Mutating a nanobody against a bacterial Se/S carrier-like protein

Our target is a bacterial putative Se/S carrier protein-like domain-containing protein.

Its sequence is: MKFERYIYLMVRDGLIIFNSVHKVMSAEKYLKSCGVNAKVMPVPRQLSSDCGLALVFPLDELEVTRTVLAEPEYAEHSLYALEAGGEYRLMR

The starting nanobody, numbered sequentially along the chain, is: QVQLVESGGGLVQAEGSLRLSCLVSGDVSSDRALGWYRQAPGKQREFVARISDKGIKIYADSVRGRFTISKDNSKKTLYLQMGSLQPEDTAVYYCRLSSSDAYWGQGTQVTVSS

Modelled complex:
């Protein structure tokens, strides 16, 4: 019961893909300065056949993250949620 | 253990102002971000404003220009100055301490009448 309750409280991941490495790096820095625990990771193969970088962040920070991504320099991005089955679902 | 207590809610007429306070008590590191969220009846909880430990402020588009977040570290208090209030701002407002241990207050009701 305690173990099951703890599992239900675990935060799922969100993933952001940009059109350039420069944007990945600047967004990571800015999100961290805003208190979002964002980290760089390789783009998952299910989303791209090429090597590239993405940002992973905790989904309970989604609204703060969306506010940052609304700024003009980050307007071109794709945002995903990691589903329980291991698939990434595109978010609007 | 950390405790968050909101206050300052109430009934106000449209175009009016309110200041919400959130007292942060317990063993809390000053490197944590603090924020406000709100939930209107029948809606999901939504982000309002955030201030990071470095003083960087982030606002939801719906409140930008009308609300101001601030904090007073000496009083361990987070504030939300709300101006130009509209009926759509009616909600329970929650204080949140950002961390892996996501702390929330019990909320304070804000009701804006036309």
């Amino acid at each position: 019961m305690k173990f099951e309750r703890y599992i239900y409280l675990m935060v799922r991941d969100g993933l952001i893909i940009f059109n350039s490495v420069h944007k990945v790096m600047s967004a990571e820095k800015y999100l961290k300065s805003c208190g979002v625990n964002a980290k760089v990771m390789p783009v998952p193969r299910q989303l791209s056949s090429d090597c590239g970088l993405a940002l992973v962040f905790p989904l309970d920070e989604l609204e703060v993250t969306r506010t940052v991504l609304a700024e003009p320099e980050y307007a071109e991005h794709s945002l995903y949620a990691l589903e329980a089955g291991g698939e990434y679902r595109l978010m609007r | 253990q950390v405790q968050l207590v909101e206050s300052g809610g109430g009934l106000v007429q449209a175009e009016g102002s309110l200041r919400l306070s959130c007292l942060v008590s317990g063993d809390v590191s000053s490197d944590r971000a603090l924020g406000w969220y709100r939930q209107a009846p029948g809606k999901q909880r939504e982000f309002v404003a955030r201030i990071s430990d470095k003083g960087i402020k982030i606002y939801a588009d719906s409140v930008r220009g009308r609300f101001t977040i601030s904090k007073d570290n000496s009083k361990k208090t987070l504030y939300l100055q709300m101006g130009s209030l509209q009926p759509e701002d009616t909600a329970v407002y929650y204080c949140r301490l950002s961390s892996s241990d996501a702390y929330w207050g019990q909320g304070t009701q804000v009701t804006v009448s036309s």

Every structure and binding effect here is a model's prediction, presumably reasonable but unmeasured.

We begin with the nanobody mutant p.Ser52Met + p.Ile56Tyr, a predicted loss. In CDR2, Ser52 hydrogen-bonds to the backbone of target Ser33 and rests against target Cys34, while Ile56 leans on that same serine. The mutant cannot be placed reliably, perhaps because larger side chains crowd this helix end.

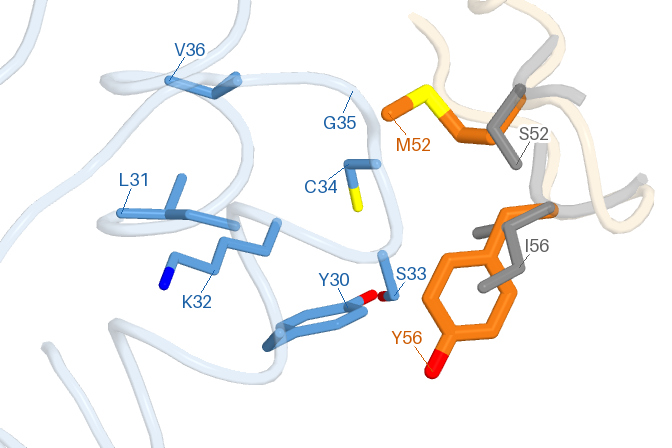
Here is p.Ser52Met + p.Ile56Tyr on the earlier pose, near target Ser33 and Cys34, with old side chains gray, new ones orange and target residues blue. In every panel, a dashed line is a polar contact in that particular model; the text counts only contacts that most of the models share.

Next, p.Ile58Leu + p.Ser98Thr ranks about level, so the start remains our working design. CDR2's Ile58 lies against target Cys34 and Thr67; leucine trades the cysteine for target Val68, apparently an even hydrophobic exchange. In CDR3, either residue at 98 only grazes target Gly35 and Glu61.

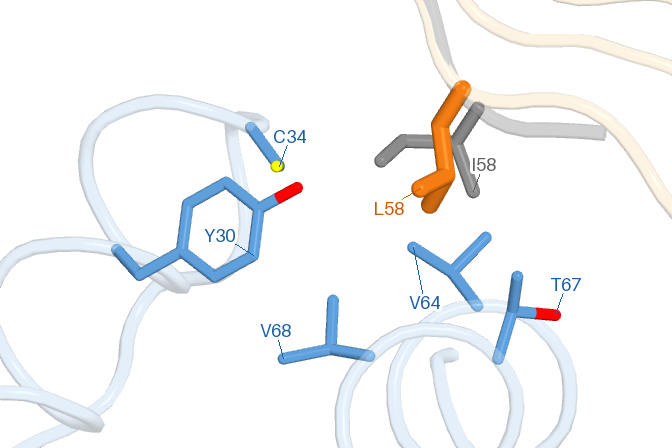
We see p.Ile58Leu beside target Cys34, Thr67 and Val68.

With p.Ser98Thr + p.Ser100Arg, the ranking is essentially unchanged, and we keep neither. Thr98 again skims the target, and the new CDR3 arginine finds no lasting partner for its charge.

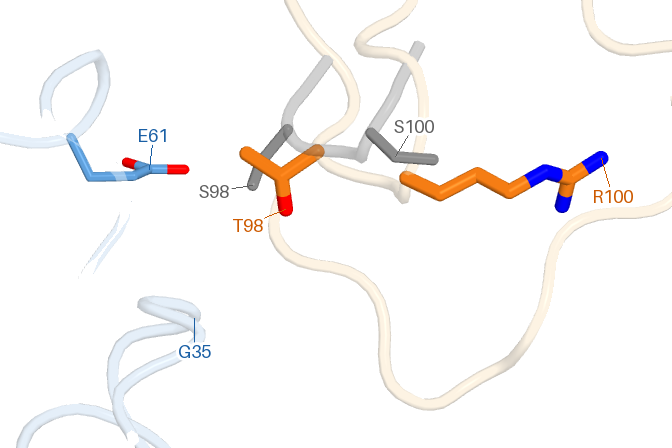
This is p.Ser98Thr + p.Ser100Arg, with target Gly35 and Glu61.

The mutant p.Ser30Thr + p.Ser100Asp ranks lower. Neither serine, in CDR1 or CDR3, has a steady target contact, yet the pose becomes uncertain. The contacts don't explain this.

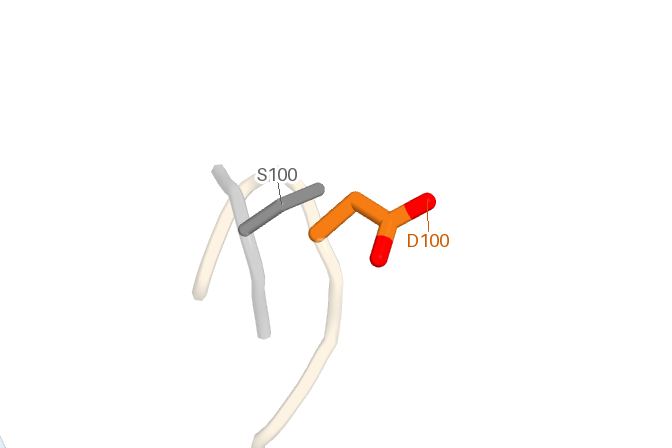
Here p.Ser100Asp appears with no target residue nearby.

For p.Ile56Gly + p.Ile58Thr, the prediction is a loss. These isoleucines cover target Ser33, Cys34 and Thr67. Glycine removes one side chain and threonine makes the other smaller and more polar, which may be why no dependable pose emerges.

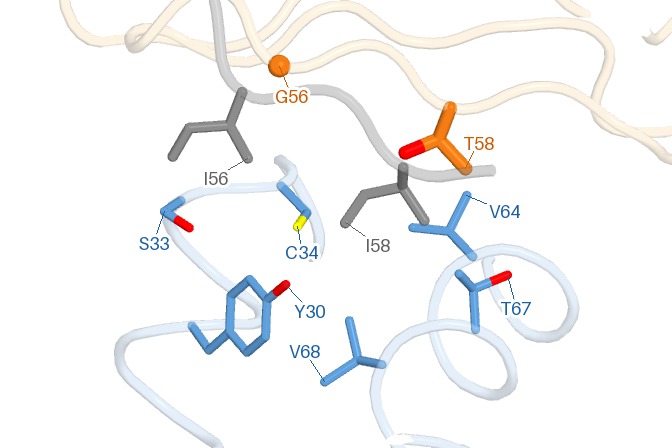
We see p.Ile56Gly + p.Ile58Thr near target Ser33, Cys34 and Thr67.

Then p.Ile56Met + p.Tyr59Trp ranks lower. Flexible methionine replaces the branched side chain on target Ser33, and a larger ring replaces the CDR2 tyrosine that brushes target Thr67. The placement is doubtful, and either mutation could be responsible.

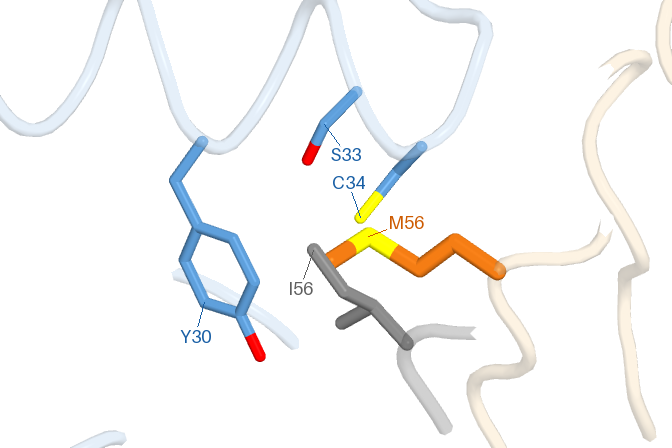
This is p.Ile56Met beside target Tyr30, Ser33 and Cys34.

The pair p.Ile58Trp + p.Tyr59Thr gives a predicted loss, again with an unsettled pose. The space by target Cys34 and Thr67 accepts leucine but may be too tight for tryptophan, though removing the nanobody's neighboring tyrosine could also matter.

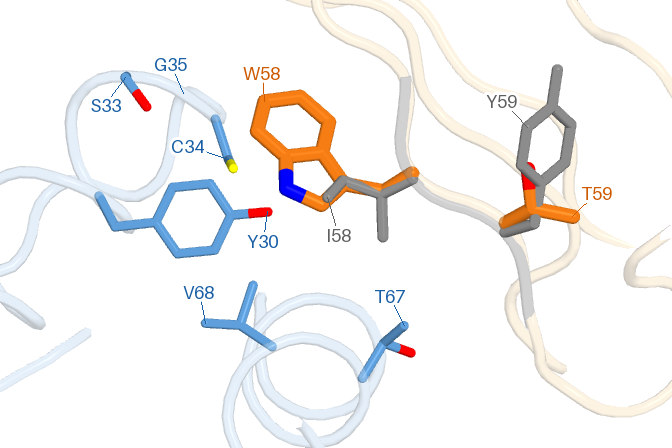
Here p.Ile58Trp + p.Tyr59Thr overlays the earlier pose, near target Cys34 and Thr67.

Now p.Asp31Ala + p.Asp101Ile brings a large predicted gain and becomes the working design. Neither aspartate holds a steady contact, nor does Ala31 in CDR1, but Ile101 in CDR3 lays its hydrophobic side chain against target Tyr8. The pose shifts, bringing CDR1's Arg32 onto target Gly35 and CDR2's Lys54 onto target Ser33. Shedding negative charge may also ease the approach to target Asp60, Glu61 and Glu63. We cannot divide the credit between the mutations.

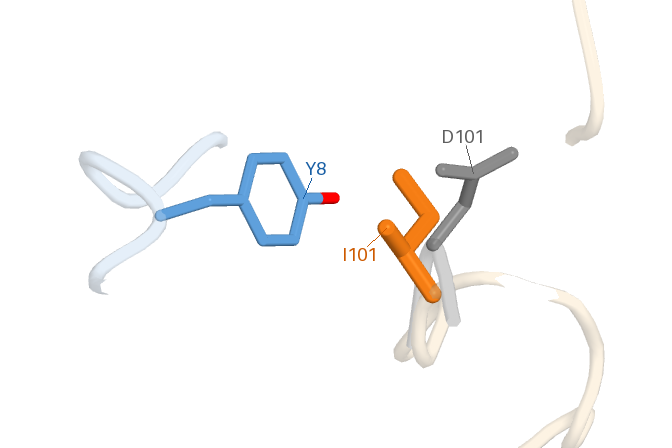
We see p.Asp101Ile by target Tyr8, with the old nanobody on the new pose.

Adding p.Asp53Asn + p.Ser98Thr ranks higher, and both join the working design. CDR2 position 53 has no stable contact before or after. Ser98, which by now hydrogen-bonds to target Glu61, gives way to a threonine that only brushes it, so contacts don't explain the gain. Since Thr98 appears in two earlier neutral mutants, removing another negative charge is a plausible cause, though it is not isolated.

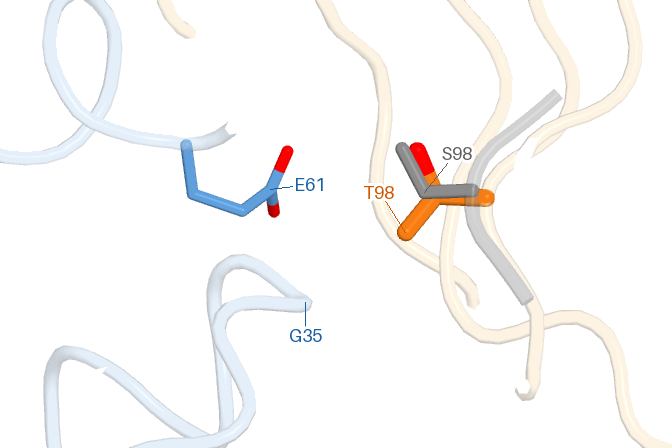
This is p.Ser98Thr beside target Gly35 and Glu61.

From there, p.Tyr59Trp + p.Arg96Tyr is a predicted loss. CDR3's Arg96 forms salt bridges with target Asp60 and Glu61; uncharged tyrosine merely skims target Val64. Position 59 keeps its light touch, so the missing bridges probably matter most, even though nanobody Arg32 picks up one to target Glu61.

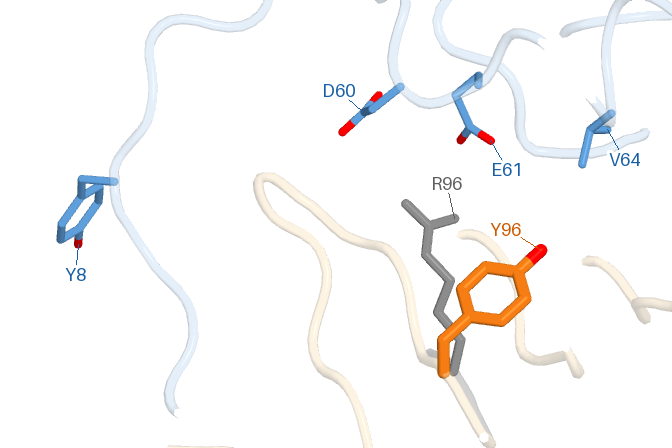
Here is p.Arg96Tyr among target Asp60, Glu61 and Val64.

The mutant p.Arg50Lys + p.Tyr59Glu ranks far lower. CDR2's Arg50 bonds to the backbone of target Cys34, pairs with target Glu61 and lies along target Val64, and lysine keeps all of that. However, Glu59 loses touch with target Thr67, and nanobody Arg32 leaves target Gly35 for Asn37. That rearrangement, or the added negative charge, may be the cost.

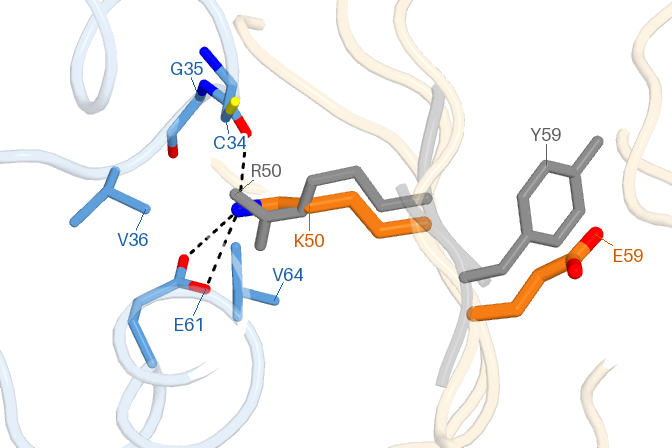
We see p.Arg50Lys + p.Tyr59Glu with target Cys34, Gly35, Glu61 and Val64.

With p.Arg32Ser + p.Ala102Val, we get a large predicted loss. Serine preserves arginine's packing and hydrogen bond to the backbone of target Gly35, while valine in CDR3 adds a faint contact with target Asp60. These contacts leave the drop unexplained; the lost positive charge is one possibility.

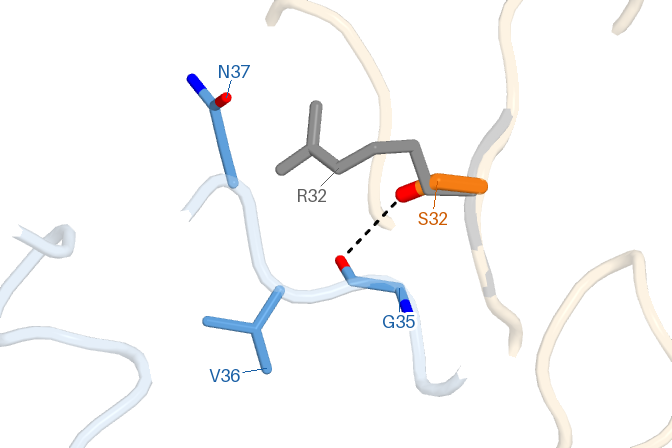
This is p.Arg32Ser beside target Gly35, Val36 and Asn37.

Next, p.Tyr59Glu + p.Ala102Lys ranks lower. Unlike alanine, Lys102 reaches target Asp60 and forms a salt bridge, while Glu59 still grazes target Thr67. Replacing the tyrosine with an acid may outweigh the new bridge, since exposed charge pairs often contribute little.

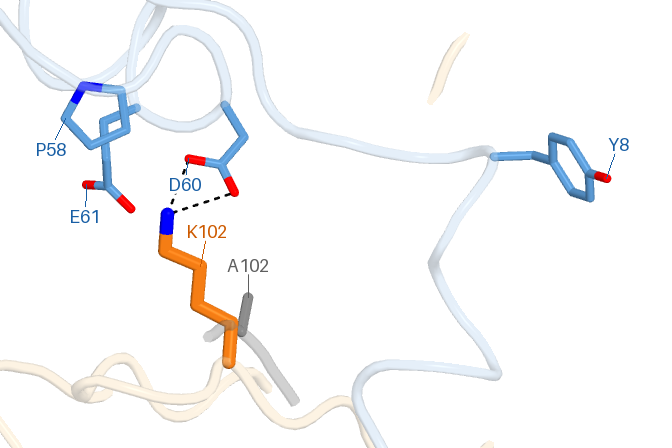
Here is p.Ala102Lys near target Tyr8, Asp60 and Glu61.

For p.Arg50Ser + p.Tyr59Phe, the predicted loss is large. Short, neutral serine gives up arginine's links to target Cys34, Glu61 and Val64, hydrogen-bonding instead to target Thr67 in a different pose where Phe59 has no lasting contact. This suggests that Arg50 helps orient the nanobody.

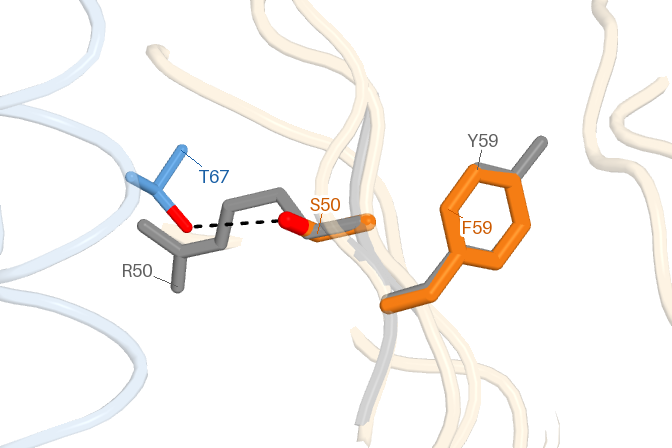
We see p.Arg50Ser + p.Tyr59Phe by target Thr67, with the old nanobody on the new pose.

The CDR1 pair p.Arg32Ser + p.Ala33Val ranks far lower. In the working design, Arg32 holds target Gly35 and Ala33 just reaches target Cys34 and Gly35. The mutant has no trustworthy pose. Both mutants carrying Ser32 fall steeply, pointing to the arginine, although valine might also crowd the target loop.

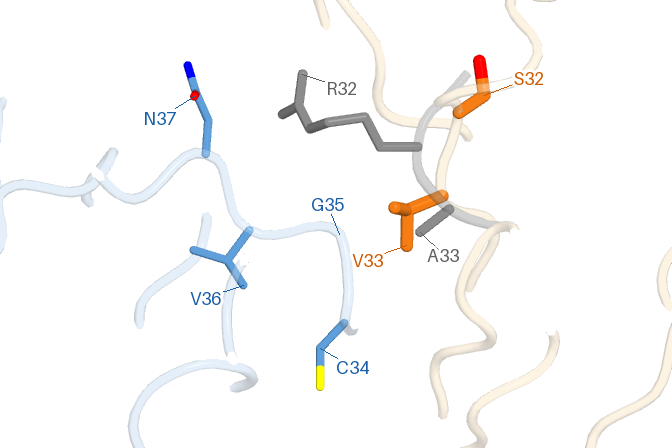
Here p.Arg32Ser + p.Ala33Val overlays the earlier pose, near target Cys34 and Gly35.

Then p.Arg32Gln + p.Ile58Glu produces a large predicted loss. The nanobody sits differently: position 32 moves from target Gly35 to Val64 and Thr67, and position 58 from target Cys34 and Thr67 to Lys29 and Tyr30. A carboxylate probably suits isoleucine's largely nonpolar site poorly, and arginine's charge is gone too.

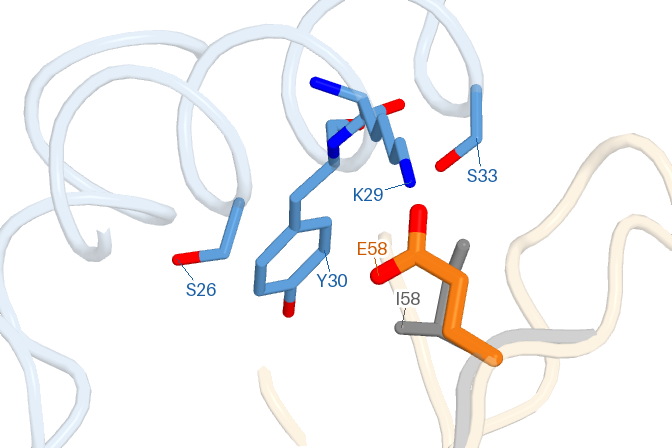
This is p.Ile58Glu by target Lys29 and Tyr30, with the old nanobody on the new pose.

The mutant p.Ser52Asn + p.Ile58Phe ranks far lower. Asn52 keeps the bond to the backbone of target Ser33 but loses contact with target Cys34, while Phe58 additionally reaches target Val64. The pose shifts and new polar contacts form, but nanobody Arg32 releases target Gly35, and framework Phe47 loses its backbone hydrogen bond to target Glu63. The extra bulk seems to push the interface out of register.

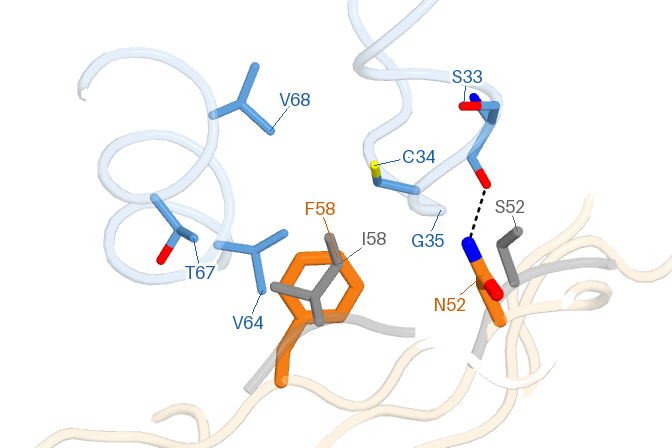
We see p.Ser52Asn + p.Ile58Phe with target Ser33, Cys34, Val64 and Thr67.

Our best design is therefore p.Asp31Ala + p.Asp53Asn + p.Ser98Thr + p.Asp101Ile, which ranks far higher than the start and has a confidently predicted interface.

Its sequence is: QVQLVESGGGLVQAEGSLRLSCLVSGDVSSARALGWYRQAPGKQREFVARISNKGIKIYADSVRGRFTISKDNSKKTLYLQMGSLQPEDTAVYYCRLTSSIAYWGQGTQVTVSS

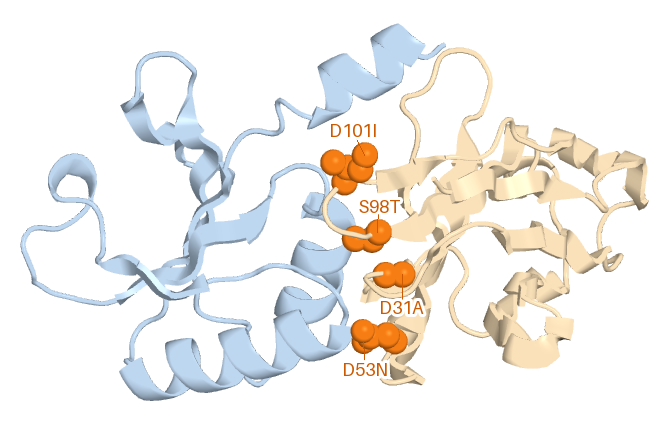
The whole complex shows the target in pale blue, the nanobody in pale orange and the mutated side chains as orange spheres.

So what does this target want? The predictions favor long, positive side chains facing its acidic loop: nanobody Arg50 at target Glu61, and Arg96 at target Asp60 and Glu61. They also favor Arg32 against target Gly35. Around target Ser33 and Cys34, they prefer a small hydrogen-bonding Ser52, with Lys54 and Ile56 packed alongside. The target helix bearing Glu63, Val64 and Thr67 takes the nanobody's aromatic Phe47 and a medium aliphatic residue at 58.

Around that core, the predictions favor uncharged residues at nanobody positions 31, 53 and 101, although Ile101's contact with target Tyr8 is not among the final design's main ones. Bearing in mind that every mutation is tested with a partner, they argue against adding acids, enlarging 52, 56 or 58, replacing Tyr59, or giving up the interface arginines, even when new contacts appear in exchange.